# Substitutions in a nanobody designed against 5-carboxymethyl-2-hydroxymuconate Delta-isomerase

The target was 5-carboxymethyl-2-hydroxymuconate Delta-isomerase from Xanthomonadaceae.

Target sequence: MPHLILHHTANLTGFDPDAALAVANRALVDSGQFEAIAIKSRALVLDRYRVGDADAGQAFVHATLKILPGRSETLRAALGRLVHDALAPCLPSLDLHCQLCVEVVELQAATYTKSTHAPRVVPETRS

Starting nanobody (VHH), numbered sequentially rather than by an antibody scheme: EVQLQASGGGLVQAGGSLRLSCAASGSVAAIYAAAWYRQSPGKERELVAKSIDGTTDYADSVKGRFTISNDAAKNTVDLQMNSLKPEDTAVYYCNAQVYIITSGRLGTADVWGQGTQVTVSS

Co-folded model of the target and the binder:
């Protein structure tokens, strides 16, 4: 734990989600708040979206950072700001109005289940 | 870098009220702890009020009269001072412990504001 979920509108031509996830994960590692290998991030393209009453020229990126409870509200706010600042330079320079939104949400520890499945060791064979 | 700007001091009659404000600026992501101190001439600086993640504590001499509050949207910490007495006359200093973001890294800083004079006349 944590999980980072990035949604972005399909009209962000030149946006590189893999690069954005790498930058956001680096910021989360450097925060000292999480074990590096526990940070899991993904990006989803939104083919259907609407911003207010606009017909065109609008885009957004929405990031959700899911964490376990125990951190103060102010630390959660700082983590949200950290993710926002990491992602902001990743936005392409387009003739679009783009909104970058980040939220931090807590899961309930009692309803979160995780297990790790190590790789199977393959015995060395001799011929 | 982070700066704290204190304001709201001045001259007030006994029984009156003042609101001090301390605004954080620069690379501040959030204020997680804040305090107000005061110092009268010839005395040591004393803690008046503190707030740590919303939990407040006050010096006995100001309990029930002063209220510390934090505005996360404005990155400000305020001290509402009611029922002021001449013995509240002092230079008031704010202190904040903040989360900062510098070059993509999360850190902390402990920052002091400039003193602001409060004078309560009888």

Every structure and every effect on binding described here was computed, not measured.

## CDR1 and CDR2 near target R81 and T74

Predicted binding strength for the G26->Y variant was higher than for the starting nanobody. Glycine at this CDR1 position had no stable contact, whereas tyrosine lay against target R81 and formed a backbone hydrogen bond with it. An aromatic ring offers a broad surface to a long arginine side chain, which may explain the gain. This variant became the baseline, the best design so far, on which further substitutions were made.

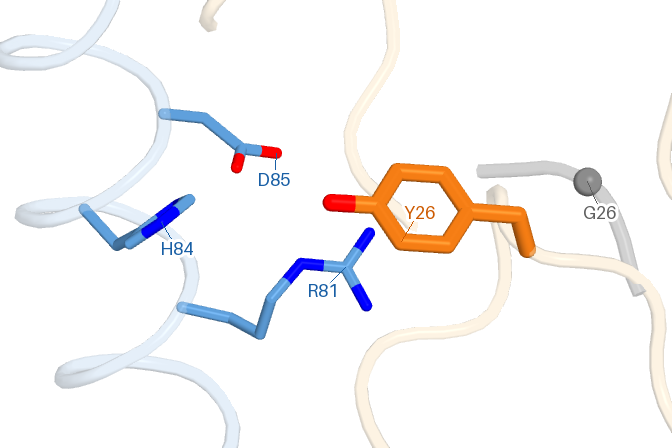
G26->Y near target R81, H84 and D85, with the old binder overlaid on the new pose, the old side chain gray, the new one orange and target residues blue. Each close-up shows one of several predicted models, with close polar atoms joined by dashes; a bond that most other predictions lack is treated as absent in the text.

For Y26->G with I101->V, modelled affinity was essentially unaltered, and the baseline was kept. Reverting to glycine left only a glancing contact with target R81. In CDR3, valine preserved isoleucine's packing on target R81 and L82 and added D85, possibly offsetting the missing ring.

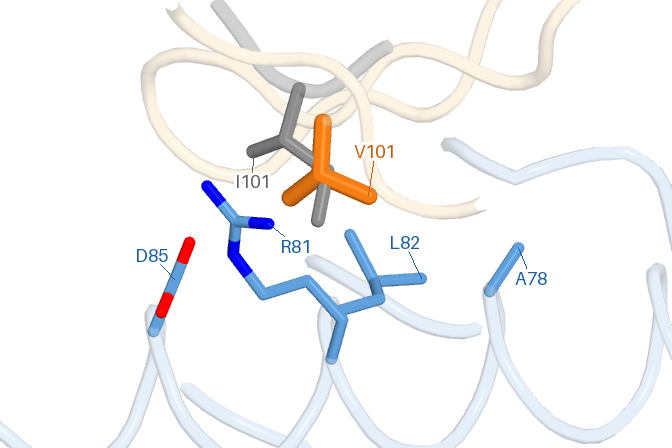
I101->V beside target A78, R81, L82 and D85.

When D53->S was introduced in CDR2, the prediction was a severe impairment of binding. Aspartate had hydrogen-bonded to target T74, while the shorter, neutral serine held no lasting contact. The salt bridge from binder R105 to target D30 also disappeared, suggesting that the effect spread to CDR3. Aspartate was retained.

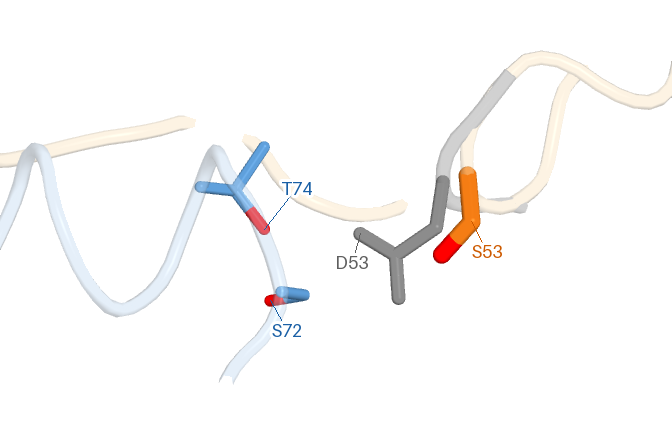
D53->S beside target S72 and T74.

## CDR3 and CDR1 around target S31 and A78

The next variant combined V28->T, I31->D and L106->I, which greatly weakened predicted binding and were discarded. In CDR1, V28 and I31 had only grazed target R81 and T74, respectively, while L106 in CDR3 had rested on target S31. The variant could not be placed reliably on the target, and no single substitution could be blamed.

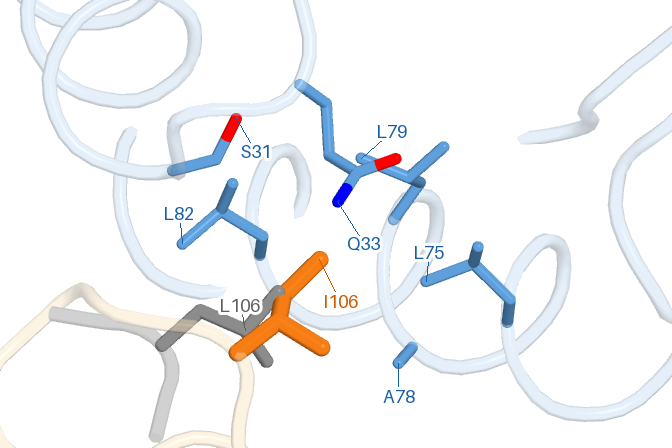
L106->I among target S31, Q33, L75, A78, L79 and L82.

The L106->S variant was expected to bind far less avidly than the baseline. Leucine had packed against target S31, and with serine no dependable complex emerged. Because this substitution was made alone, it suggested that the site needed more nonpolar bulk than a small hydroxyl side chain supplies. Leucine stayed.

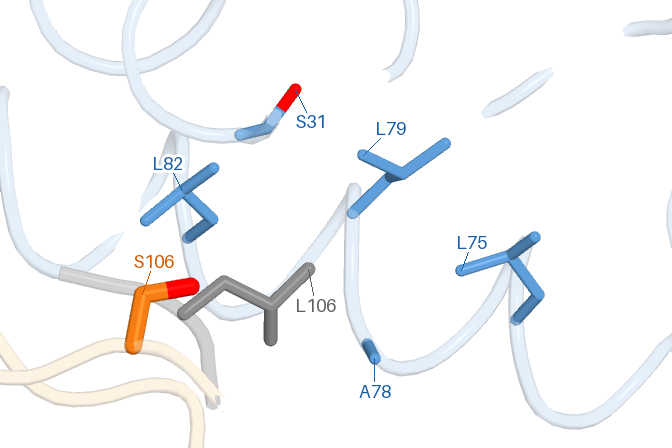
L106->S overlaid on the baseline pose, with target S31, L75, A78, L79 and L82.

With S27->Q, V28->E and Y99->W on the binder, computed affinity decreased sharply, and the baseline stood. Binder S27 and V28 had merely brushed target R81, but Y99 in CDR3 had lain across the helical target residues T74, L75 and A78. The larger tryptophan may have fitted poorly there, although the binding mode was uncertain and the CDR1 changes could also have been responsible.

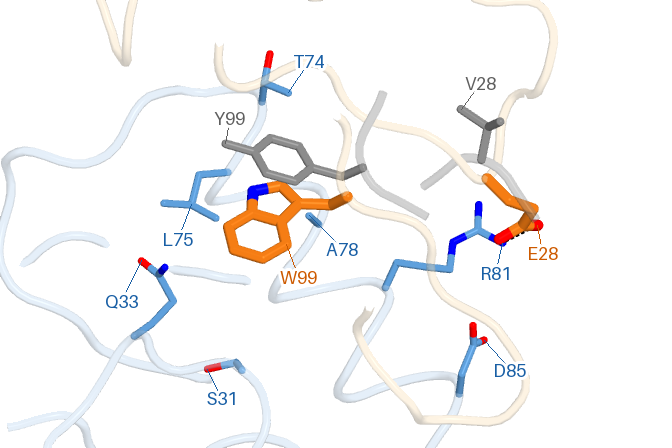
Y99->W and V28->E with target S31, Q33, T74, L75, A78, R81 and D85.

Modelled binding strength for the A29->G variant was far lower than for the baseline. This CDR1 alanine had sat against target A78 and R81, and the glycine variant had no well-defined position on the target. Removing the methyl group probably cost close packing and may also have loosened the loop. Alanine was kept.

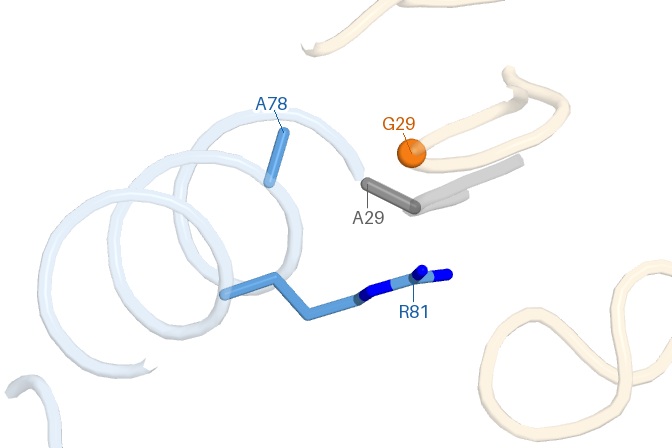
A29->G beside target A78 and R81.

## CDR3 and CDR1 along the target helices

For I101->V with G104->T, predicted affinity was about unchanged, and neither substitution was adopted. Valine again added target D85 to its contacts with R81 and L82. Binder G104 had lightly touched target A27 and L82, whereas threonine packed on target A27 and A86. The salt bridge between binder R105 and target D30 was lost, which may have cancelled the added packing.

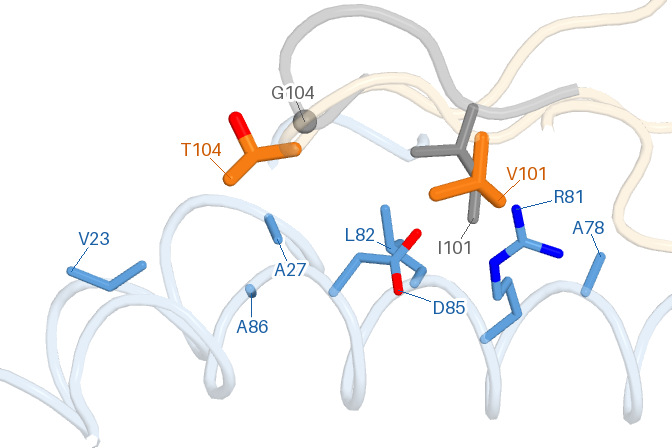
I101->V and G104->T with target V23, A27, A78, R81, L82, D85 and A86.

When Y26->F, A30->Y and I101->H were introduced, the computed result was a large impairment, and the variant was dropped. Phenylalanine removed the hydroxyl from the ring on target R81, tyrosine enlarged a small side chain against target T74, and histidine brought polarity to a position packed on target R81 and L82. Crowding and a poorer nonpolar match were both plausible, but no trustworthy structure was available to distinguish them.

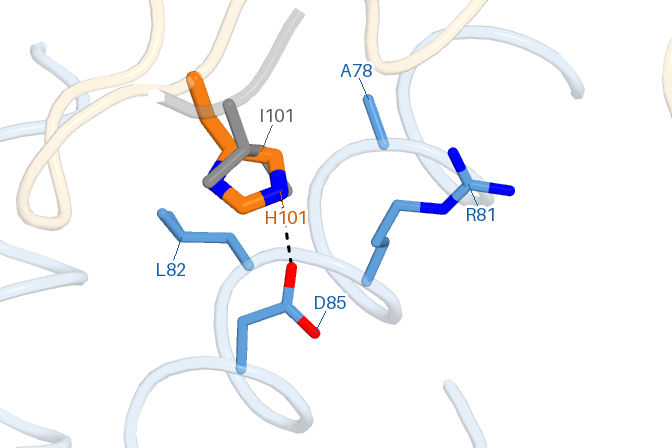
I101->H beside target A78, R81, L82 and D85.

Another variant carried Y26->F, Y99->G and R105->S, which together hurt predicted binding badly and were not kept. Besides altering the ring on target R81, they removed the side chain covering target T74, L75 and A78 and the positive charge paired with target D30. The bound arrangement was unresolved, and the contributions could not be separated.

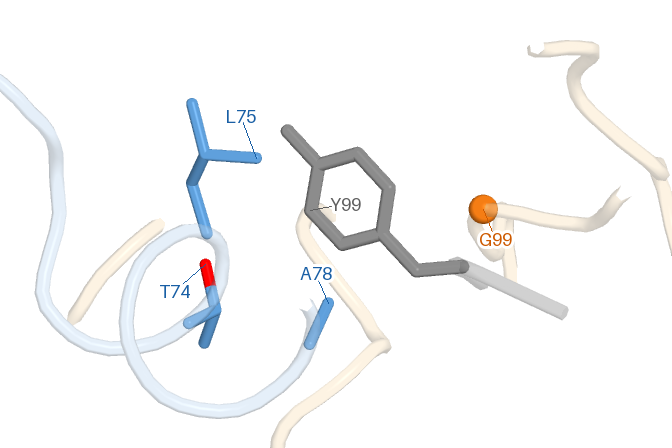
Y99->G overlaid on the baseline pose, with target T74, L75 and A78.

The S103->R variant was expected to bind about as well as the baseline, which remained in place. Neither serine nor arginine made a persistent contact, so this CDR3 position apparently gave the added length and charge nothing to engage.

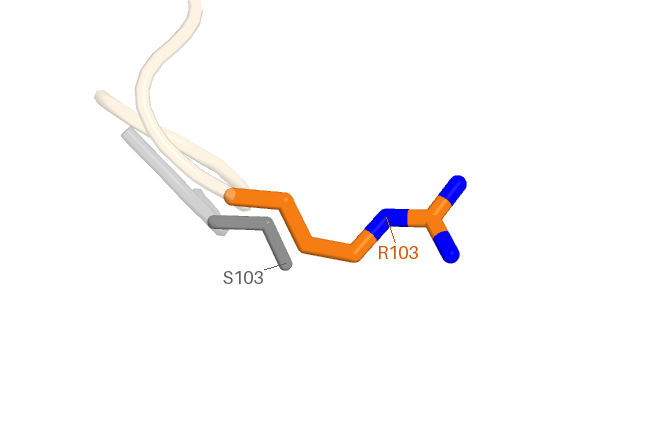
S103->R, with no target residue close enough to be drawn.

With A30->S and I101->V on the binder, modelled affinity increased, and both entered the baseline. Serine kept alanine's packing on target T74 and added a hydrogen bond to that residue's backbone, a contact a hydroxyl can make with little extra bulk. Valine touched target D85 as well as R81 and L82. The new hydrogen bond was a plausible contributor, but neither substitution was tested alone.

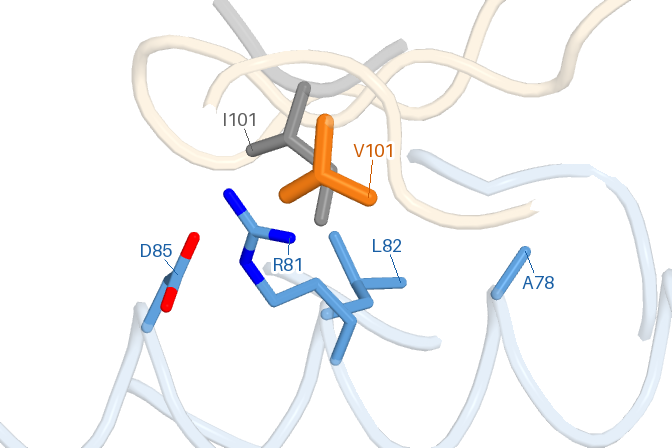
I101->V with target A78, R81, L82 and D85.

Predicted binding strength for the Y26->G, S30->Y and Y99->G variant was far below that of the baseline, which was retained. The glycines stripped away the rings on target R81 and on target T74, L75 and A78, while a bulky tyrosine replaced the serine bonded to the T74 backbone. No reliable complex was obtained, and any of these changes might have accounted for that.

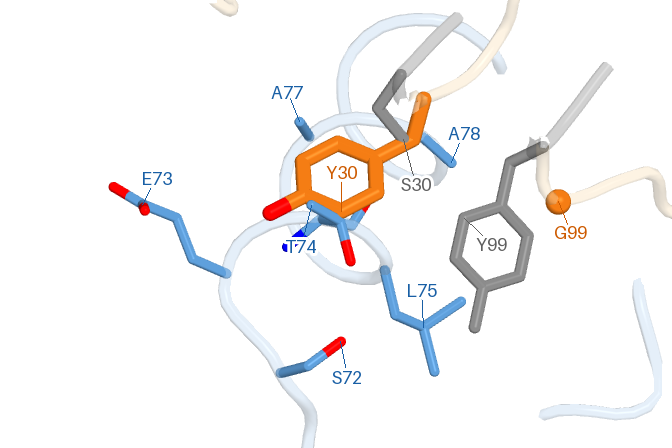
S30->Y and Y99->G overlaid on the baseline pose, with target S72, E73, T74, L75, A77 and A78.

## The helix face from target T74 to A86

The next combination was V98->A, G104->L and R105->K in CDR3, which strengthened predicted binding and became the baseline. Binder position 98 had no stable target contact before or after. Leucine packed on target D85 and A86, where glycine had only skimmed target A27 and L82. Lysine kept the salt bridge to target D30, though not arginine's packing against it.

Elsewhere, binder Y26 gained packing and a hydrogen bond with target D85, while binder V101 lost its contact with that residue. Better coverage of this end of the helix may explain the gain, although the credit belonged to the set as a whole.

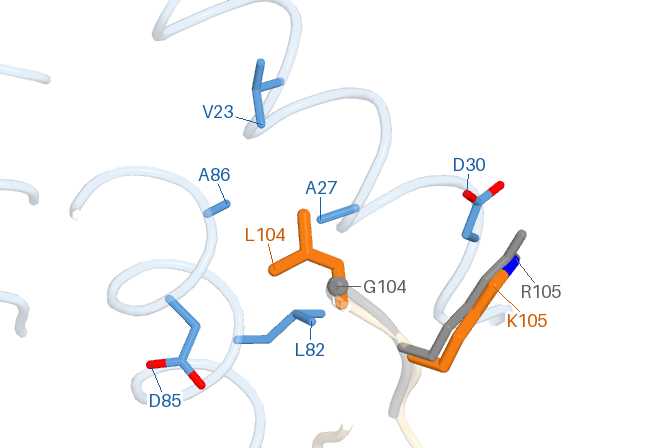
G104->L and R105->K with target V23, A27, D30, L82, D85 and A86.

For Y26->W, A29->E and Y32->D, computed affinity was severely compromised, and the baseline was unchanged. Binder Y26 had packed on and hydrogen-bonded to target R81 and D85, A29 had fitted against target A78 and R81, and Y32 had leaned on target T74. Carboxylates are costly to bury in close contacts, and tryptophan lacks tyrosine's hydroxyl. These explanations remained tentative because the variant's placement was uncertain.

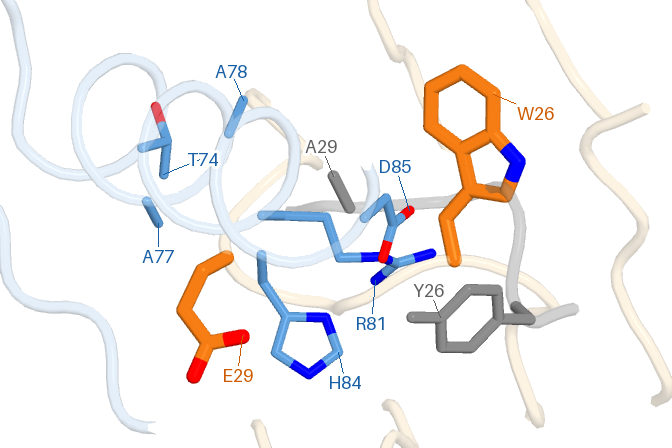
Y26->W and A29->E overlaid on the baseline pose, with target T74, A77, A78, R81, H84 and D85.

When L104->M and L106->V were introduced, the prediction was a major loss of binding, so both leucines stayed. Binder L104 had covered target D85 and A86, and L106 had met target S31. The replacements were also nonpolar, yet gave no credible pose. Together with the isoleucine and serine variants, this suggested that leucine's shape mattered at position 106, although methionine could have contributed.

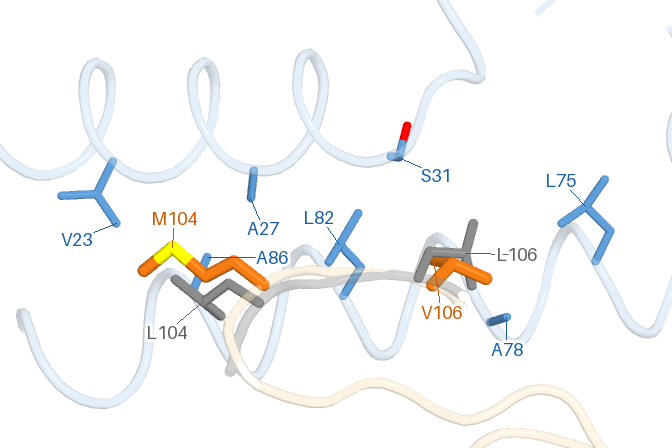
L104->M and L106->V with target V23, A27, S31, L75, A78, L82 and A86.

The Y99->D variant was expected to bind much less avidly than the baseline and was set aside. Tyrosine had spanned target T74, L75 and A78, whereas the aspartate variant found no convincing fit. A short, charged side chain was presumably a poor match for this largely nonpolar patch. The single substitution isolated a sensitivity that the combinations containing glycine or tryptophan here had only suggested.

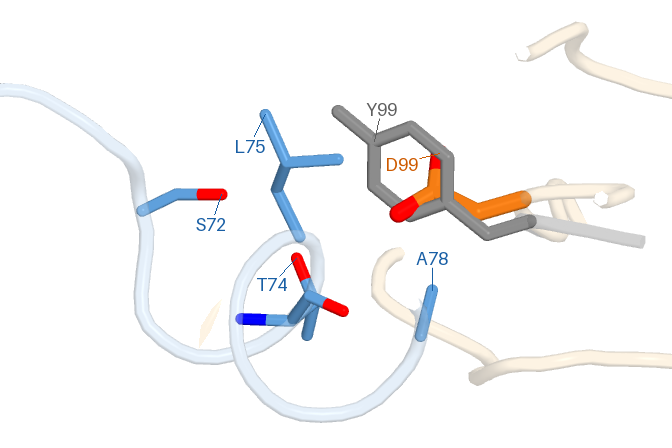
Y99->D overlaid on the baseline pose, with target S72, T74, L75 and A78.

With S27->D, Y32->F and L104->W on the binder, modelled affinity decreased, and the baseline was kept. Binder position 27 still only grazed target R81, and phenylalanine preserved the packing on target T74. Tryptophan kept target D85 and A86, reached V23 and hydrogen-bonded to the D85 backbone, while binder V101 regained its contact with D85. These contacts did not explain the decline.

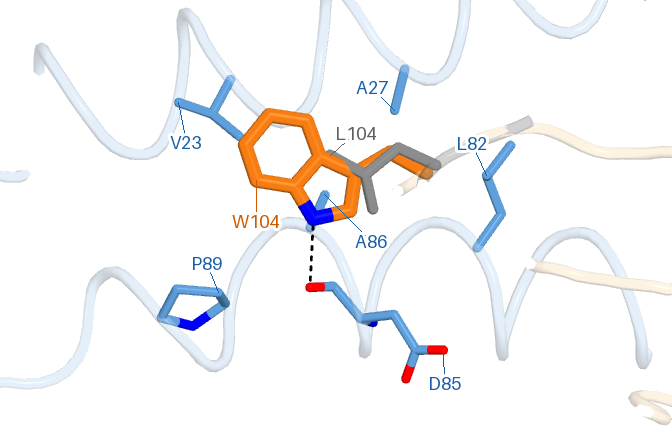
L104->W with target V23, A27, L82, D85, A86 and P89.

## The whole interface

The best design carried G26->Y, A30->S, V98->A, I101->V, G104->L and R105->K. It was predicted to bind far better than the starting nanobody, and its interface was modelled with confidence.

Final sequence: EVQLQASGGGLVQAGGSLRLSCAASYSVASIYAAAWYRQSPGKERELVAKSIDGTTDYADSVKGRFTISNDAAKNTVDLQMNSLKPEDTAVYYCNAQAYIVTSLKLGTADVWGQGTQVTVSS

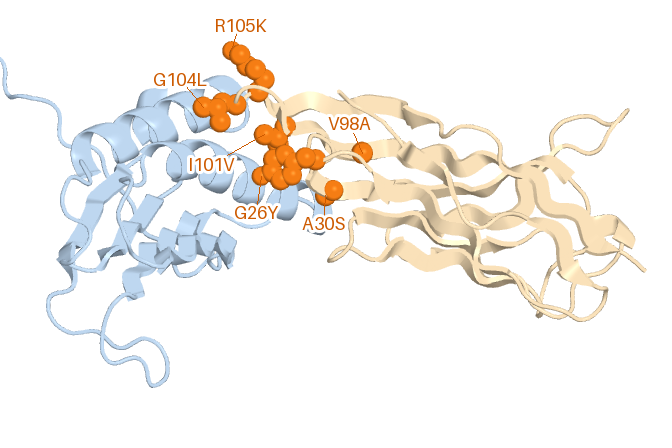
The final complex, with the target pale blue, the binder pale orange and the side chains that differ from the start shown as orange spheres.

The predictions favored a binder that covered the target helix from T74 to A86 with CDR1 and CDR3. In CDR1, this meant tyrosine at position 26 against target R81 and D85, alanine at 29 against target A78 and R81, and a small hydrogen-bonding serine at 30 with tyrosine at 32 against target T74. In CDR2, aspartate was strongly preferred to serine at 53, although it was not among the final design's contacts.

In CDR3, the predictions favored tyrosine at 99 across target T74, L75 and A78, a branched aliphatic residue at 101 on target R81 and L82, and leucine at 104 on target D85 and A86. A positive charge at 105 paired with target D30, and leucine at 106 rested on target S31. Arginine at 103 offered no advantage.

The clearest changes to avoid, each tested alone, were A29->G, D53->S, Y99->D and L106->S. Combinations that put tyrosine at binder position 30, added acidic residues to CDR1 or reshaped L106 were also disfavored, with less certainty about the cause. A larger contact surface was not sufficient in itself, since the variant with tryptophan at 104 touched more of the target yet was predicted to bind less well.